# Mutating a minibinder against the chemotaxis protein CheX

The target was CheX from an unclassified Armatimonadota organism, possibly a single domain of the protein: MKVEFVAPFAEATSAVAEMMMGAKPTRGQLSAKPELFTALPVNILCGVNGDLEGLVMYSMSKDTALAIASLMMGAPSRVFDQLVASAISELGNMITGSSSSIFAGQGVICNITPPTLVRGNSIRISTFNTPTLVIPLIFEGVGQIEVNVSLRDTKIALAAA

The starting binder had 75 residues: RERVRFEFDEEEDEDLSPEDRRAARRQREFLRRSRIETDDPEIEVIFLRRRSKDDDGGGFEYVRAVNFDGVFRAR

Computed backbone of the complex, before any changes:
Amino acid sequence: MKVEFVAPFAEATSAVAEMMMGAKPTRGQLSAKPELFTALPVNILCGVNGDLEGLVMYSMSKDTALAIASLMMGAPSRVFDQLVASAISELGNMITGSSSSIFAGQGVICNITPPTLVRGNSIRISTFNTPTLVIPLIFEGVGQIEVNVSLRDTKIALAAA
Amino acid sequence: RERVRFEFDEEEDEDLSPEDRRAARRQREFLRRSRIETDDPEIEVIFLRRRSKDDDGGGFEYVRAVNFDGVFRAR
Repeated sequence: MKVEFVAPFAEATSAVAEMMMGAKPTRGQLSAKPELFTALPVNILCGVNGDLEGLVMYSMSKDTALAIASLMMGAPSRVFDQLVASAISELGNMITGSSSSIFAGQGVICNITPPTLVRGNSIRISTFNTPTLVIPLIFEGVGQIEVNVSLRDTKIALAAA
Repeated sequence: RERVRFEFDEEEDEDLSPEDRRAARRQREFLRRSRIETDDPEIEVIFLRRRSKDDDGGGFEYVRAVNFDGVFRAR
């Protein structure tokens, strides 16, 4: 789809992660998929509607989730429990909210759902026939978050109807 | 592959502010409209809802979904 729908999420992730974890990510190679599929076990989903519609998913390994939660809480976390789930979901919520603010500054108004955490393997999500753009964000010493964006402009998408 | 389905108890929304109720409805609509599929029989789904009645509306309430014959329900 459009790279401009992805850039606010990458920018927001960098800002929120620095604030909450004291870490700045390196951006990996942007890629595109015809559908949203993840092999990573920890996935935070946020739905988007308004001027854009679709979903955003933040995917990571269990070890990365534990490391992120440890940094956010200022104490080591060695077991994926409710505190870790809450921390990771709050991170996703803040990134998505910050992205929405960036879009609003561009005149693009969106509503964001509360996060849904899905743990498991081989998760496939389809909502529209919209390609998924993936930005890996690499936090040295912590791990990687894959930011999966499957969004379309609501006005353009309705033109086919 | 098996499609993940969701059901919700709307009475849980009675304690939420009007804004939080709208957010919860958007989450439910998003999940119902989404076609989520998996090969993993041990998939875990956790709904996180904003706590509006405790510490000044900070944080999220941890709501675990329970699988009933391929349908996830909040508990």

The site combined CheX's strands with a helix carrying Gln82, Ser89 and Asn93. The binder's second strand paired with target Leu117 and Arg119, while a binder loop paired with target Arg124 and Ser126. Its second helix set Phe30 against target Leu45, Cys46, Gly47, Leu55 and Thr113, and its third strand laid Phe60 and Tyr62 on the target helix.

All structures and binding effects here were computed, and none was tested experimentally. Each mutant was compared with the reference, meaning the best design up to that point.

## The paired strand and its neighbors

With R26L, I43D and L48F, the binder likely ranked alongside the reference, so the starting design stayed. On the binder's second strand, Phe48 reached target Ala85, Ser86 and Pro115 as well as Ser89. However, binder Leu26 lacked arginine's hydrogen bond to the target Ile112 backbone, and binder Asp43 lost isoleucine's packing against target Val118. Gains and losses may have canceled.

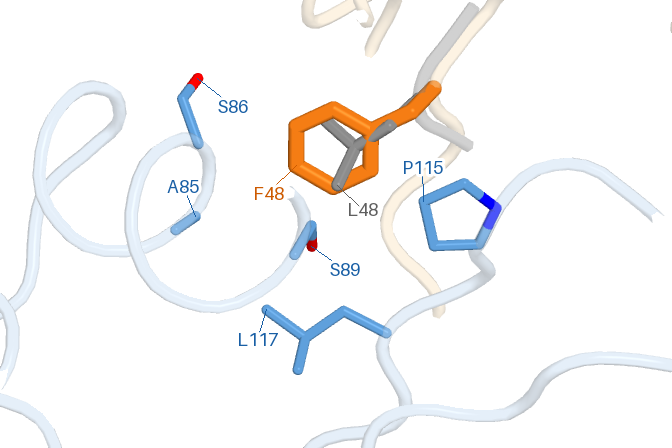
L48F near target Ala85, Ser86, Ser89 and Pro115, with the old side chain gray, the new one orange and target residues blue. Dashes in these pictures mark polar contacts in a single prediction; a bond that most other predictions lack is treated as absent in the text.

Following I46L, predicted binding was essentially unaltered, and the mutation was not kept. Both isomers made the same backbone hydrogen bond and hydrophobic contact with target Leu117, suggesting that branching mattered little at this strand position.

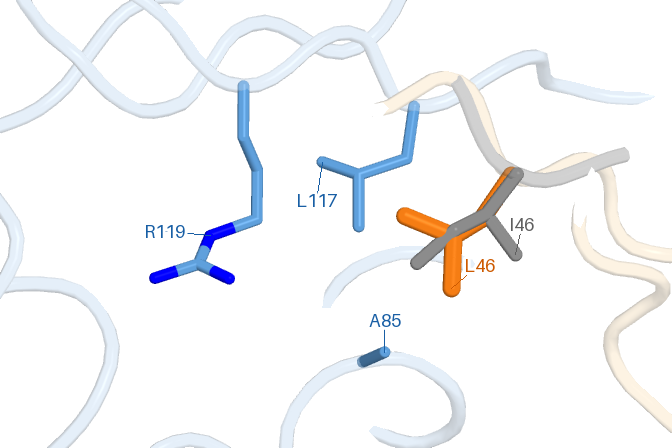
I46L beside target Ala85, Leu117 and Arg119.

The modeled effect of E44D on binding was neutral, leaving the reference in place. Although one carbon shorter, aspartate preserved both the strand pairing and the salt bridge with target Arg119.

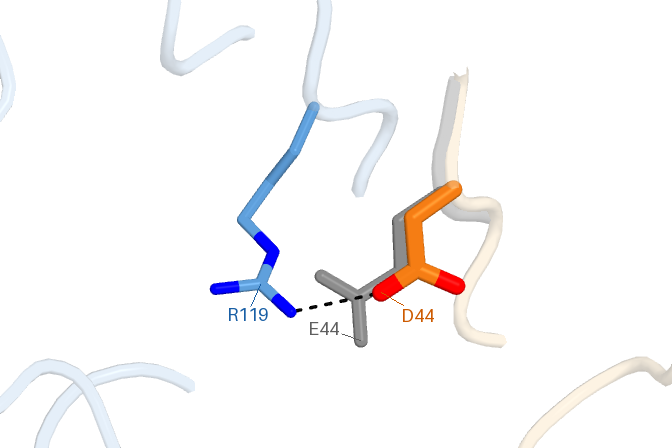
E44D opposite target Arg119.

## The binder's helix, loop and sheet

Here was the takeaway for F30R, E37K and F47W: predicted binding deteriorated sharply, and the set was dropped. The mutant could not be placed reliably on CheX, so its contacts were unknown. Previously, binder Glu37 had paired with target Arg124, and binder Phe47 had rested on target Thr116. Putting a charge into the largely nonpolar seat of binder Phe30 was a plausible cause, but no mutation was tested alone.

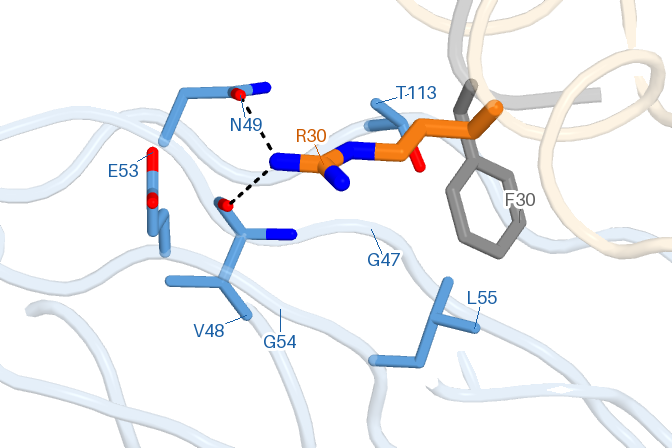
F30R with target Gly47, Asn49, Leu55 and Thr113.

With R35W and I46L, the binder likely ranked below the reference, and neither was kept. In the binder loop, Trp35 retained the backbone bond to target Ser126 and added packing there, while binder Leu46 still held target Leu117. Meanwhile, binder Phe30, Ile36 and Ile43 lost contact with target Leu45, Ile125 and Val118, respectively. Since I46L alone had been neutral, the bulky tryptophan probably disturbed the surrounding fit.

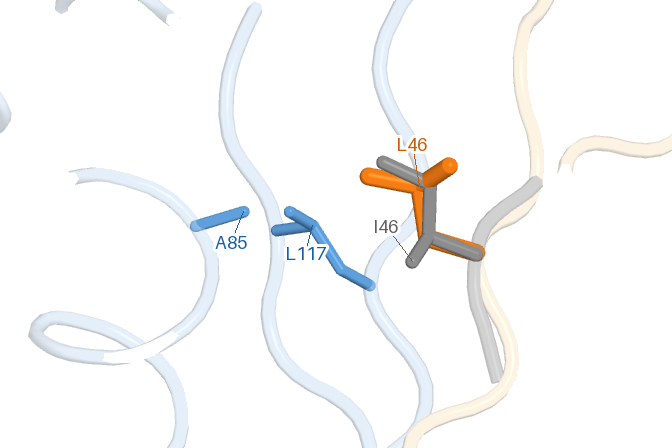
I46L next to target Ala85 and Leu117.

Following L31I, I36K and F60L, predicted binding was greatly reduced, and the reference stood. No dependable binding geometry emerged. In the reference, binder Leu31 had touched target Thr116, binder Ile36 had met target Ile125, and binder Phe60 had covered target Glu90, Asn93 and Pro115. Lysine would be an awkward partner for a hydrophobic isoleucine, though its share of the loss was not isolated.

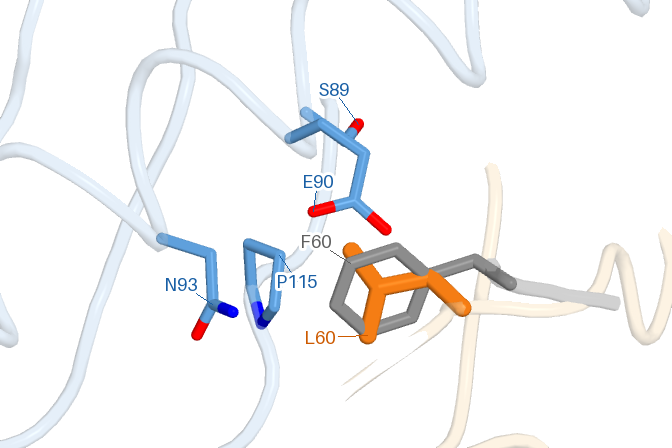
F60L with target Ser89, Glu90, Asn93 and Pro115.

## Around target Pro115 and Thr116

The computed effect of F47L and A74V on binding was favorable, and this mutant became the reference. On the binder's second strand, Leu47 leaned on target Thr116 as phenylalanine had, while Val74 in the binder's tail made no lasting target contact. The smaller residue at 47 may have fitted more easily, but the contacts did not explain the gain or assign it to either mutation.

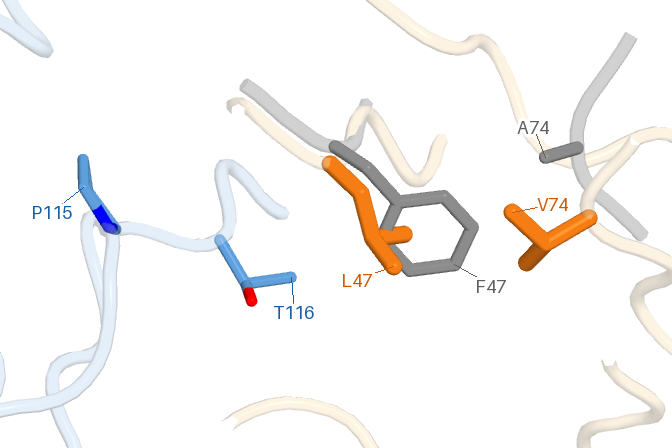
F47L and A74V, shown with target Pro115 and Thr116.

The takeaway for L48G was that predicted binding improved, so it was carried forward. In the reference, binder Leu48 packed against target Ser89 and Pro115 and made a backbone hydrogen bond with that proline. Glycine kept only the bond, and binder Phe60 gained contact with target Pro114. Removing the side chain perhaps relieved crowding or let the strand bend more comfortably.

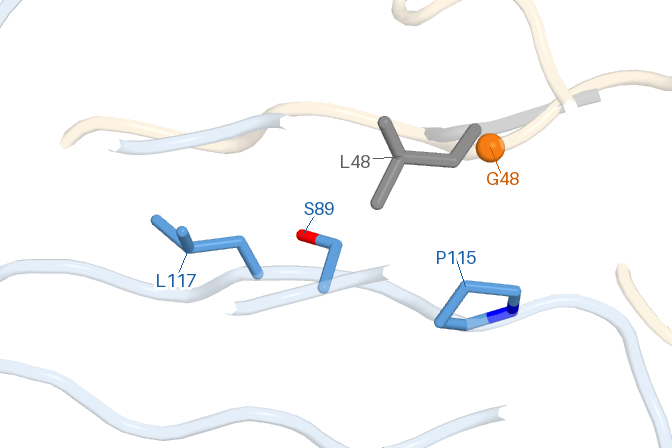
L48G near target Ser89, Pro115 and Leu117.

With E2R, R50P and F60L, the binder likely ranked above the reference and replaced it. Neither binder position 2 nor 50 contacted CheX steadily, before or after, and binder Leu60 kept phenylalanine's contacts with target Asn93, Pro114 and Pro115. Elsewhere, binder Arg33 gained a salt bridge to target Glu53, and binder Phe30 and Tyr62 picked up target Cys46 and Glu90, respectively. Proline may have restrained the strand usefully, but credit belonged to the set. F60L was evidently tolerable in this background.

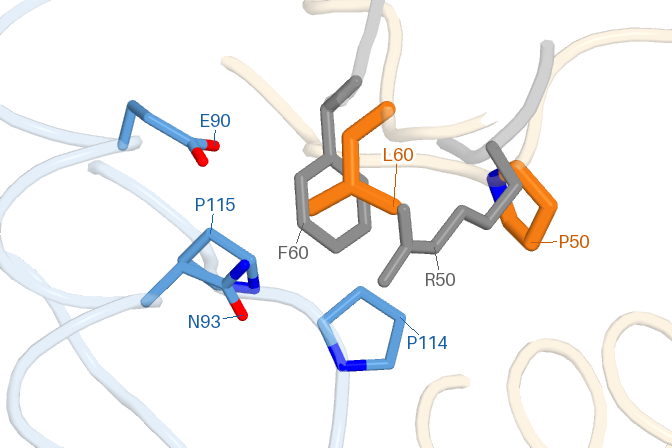
F60L and R50P with target Glu90, Asn93, Pro114 and Pro115.

Following G48N, modeled binding fell steeply, so glycine stayed. Asparagine kept the backbone bond to target Pro115 and added packing against it. However, binder Leu60 lost target Pro114, and binder Tyr62 lost its hydrogen bond to target Gln82 and its packing against target Glu90. Together with L48G, this suggested that a side chain here could hinder the seating of the binder's third strand.

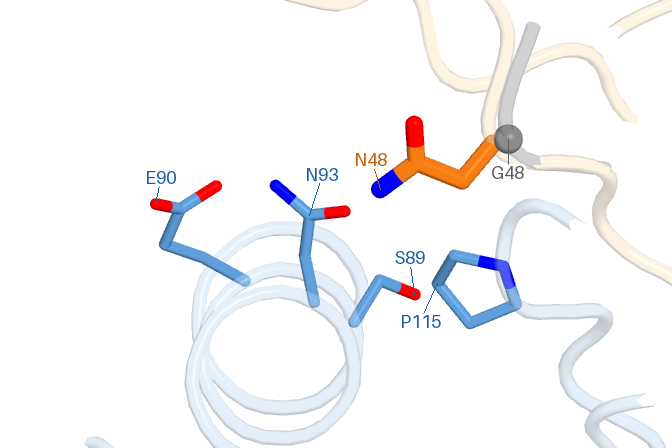
G48N among target Ser89, Glu90, Asn93 and Pro115.

## Along the target stretch from Arg119 to Phe128

The predicted effect of E37M and E44Q was neutral, and they were not adopted. Binder positions 37 and 44 retained their backbone bonds to target Arg124 and Arg119, respectively, and Gln44 replaced the binder's salt bridge to the latter with a hydrogen bond. Negative charge therefore seemed dispensable while the pairing held.

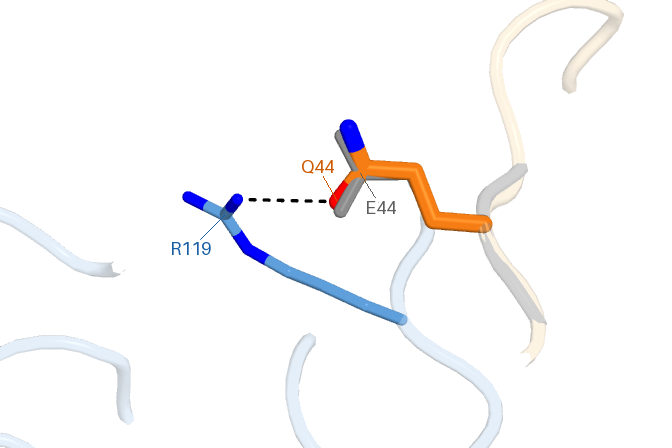
E44Q facing target Arg119.

For S34A and D39R, the takeaway was that expected binding held steady, as did the reference. Binder Ala34 just grazed target Phe128, where serine had made no steady contact. Binder Arg39 only brushed target Ser122, much like the aspartate before it. Both loop positions appeared peripheral.

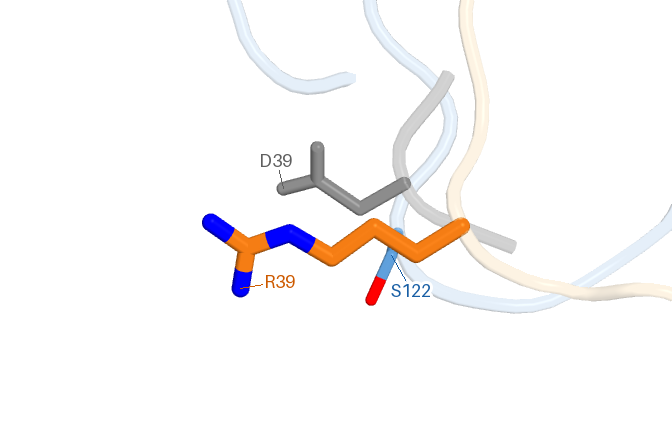
D39R beside target Ser122.

With R1Q, the binder likely ranked level with the reference, which was retained. Glutamine removed a positive side chain from beside target Arg124, but also gave up most of the packing against it. Either these effects offset each other, or the binder's terminus contributed little.

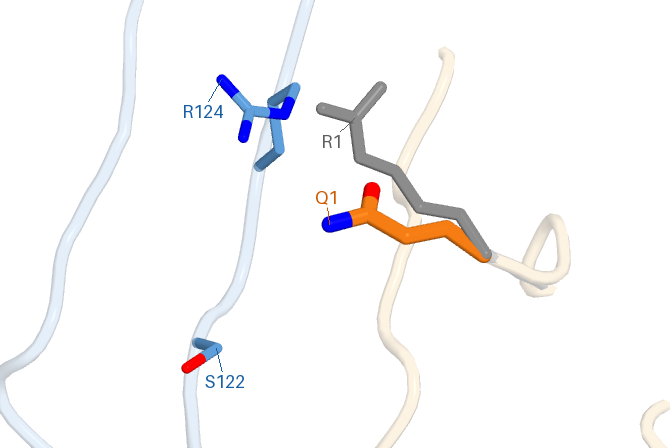
R1Q near target Ser122 and Arg124.

## Across the packing surface and strand edge

Following L31H, I36Y and L60H, predicted binding was reduced, and the mutant was set aside. Binder His31 added a hydrogen bond to target Thr116, and binder Tyr36 still met target Ile125. Binder His60 stayed on target Pro114 and Pro115 but lost Asn93. More polar rings may have suited these packing sites less well than aliphatic side chains, despite the new bond.

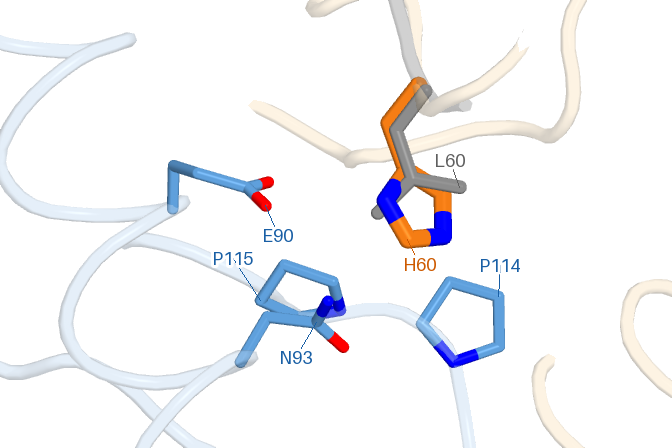
L60H with target Glu90, Asn93, Pro114 and Pro115.

The modeled effect of D40Y, E44Y and I46V was strongly detrimental, and none was kept. Binder Tyr40 lost aspartate's hydrogen bond to the target Asn121 backbone. The strand pairing also slipped by two residues: binder position 44 moved from target Arg119 to Leu117, forfeiting its salt bridge, and binder position 46 moved from target Leu117 to Pro115. That shift plausibly drove the loss, though its trigger was not isolated.

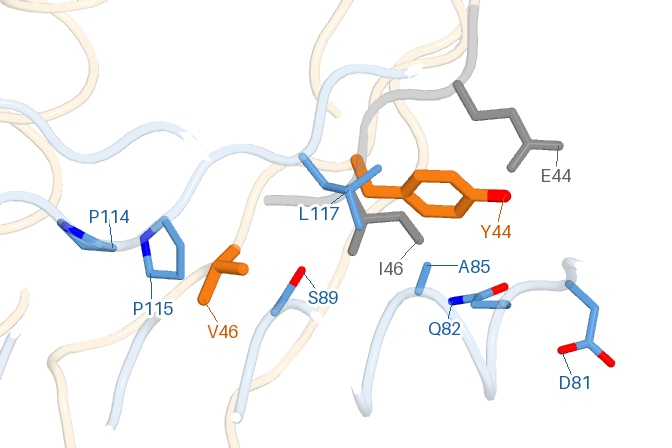
E44Y and I46V, with the old binder laid onto the new pose, near target Gln82, Ala85, Pro115 and Leu117.

The takeaway for R26Y, E44G and R64S was that predicted binding deteriorated, so the reference stayed. Binder Tyr26 lay against target Asn49, abandoning arginine's contacts with target Asn111 and Ile112. Binder Gly44 kept the backbone bond to target Arg119 but could form no salt bridge. A new hydrogen bond from binder Ser64 to target Gln82, which arginine had scarcely reached, apparently did not compensate.

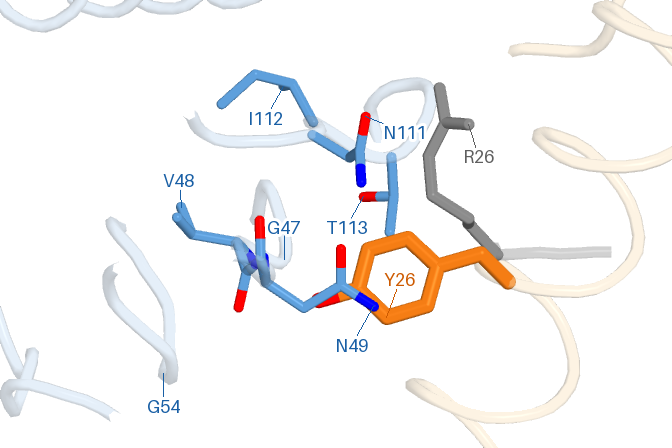
R26Y near target Asn49, Asn111, Ile112 and Thr113.

## The interface as a whole

The best design carried E2R, F47L, L48G, R50P, F60L and A74V, and was predicted to bind far better than the start: RRRVRFEFDEEEDEDLSPEDRRAARRQREFLRRSRIETDDPEIEVILGRPRSKDDDGGGLEYVRAVNFDGVFRVR

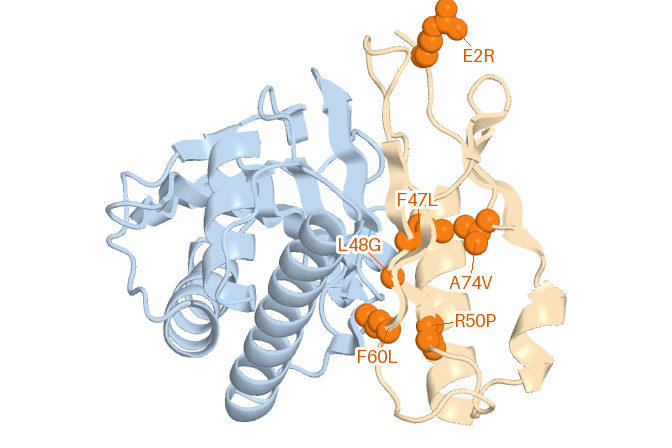
The final complex, with the target pale blue, the binder pale orange and side chains that differ from the start as orange spheres.

The predictions favored a binder that paired its backbone with CheX: binder positions 44, 46 and 48 with target Arg119, Leu117 and Pro115, and binder positions 35 and 37 with target Ser126 and Arg124. The clearest single preference was glycine at binder position 48. Binder position 46 accepted isoleucine or leucine, and 44 accepted glutamate, aspartate or glutamine, each able to engage target Arg119.

Around that pairing, the favored binder placed hydrophobic Phe30 over target Gly47 and Leu55, Leu31 and Leu47 on target Thr116, Ile36 on target Ile125, and Leu60 on target Pro114 and Pro115. Binder Arg26 and Gln27 hydrogen-bonded to the target backbone, and binder Tyr62 covered the target helix.

The predictions argued against asparagine at binder position 48. Less certainly, because the mutations came in groups, they also disfavored charges at binder positions 30 and 36, histidines at 31 and 60, and large aromatic residues at 35, 40 and 44.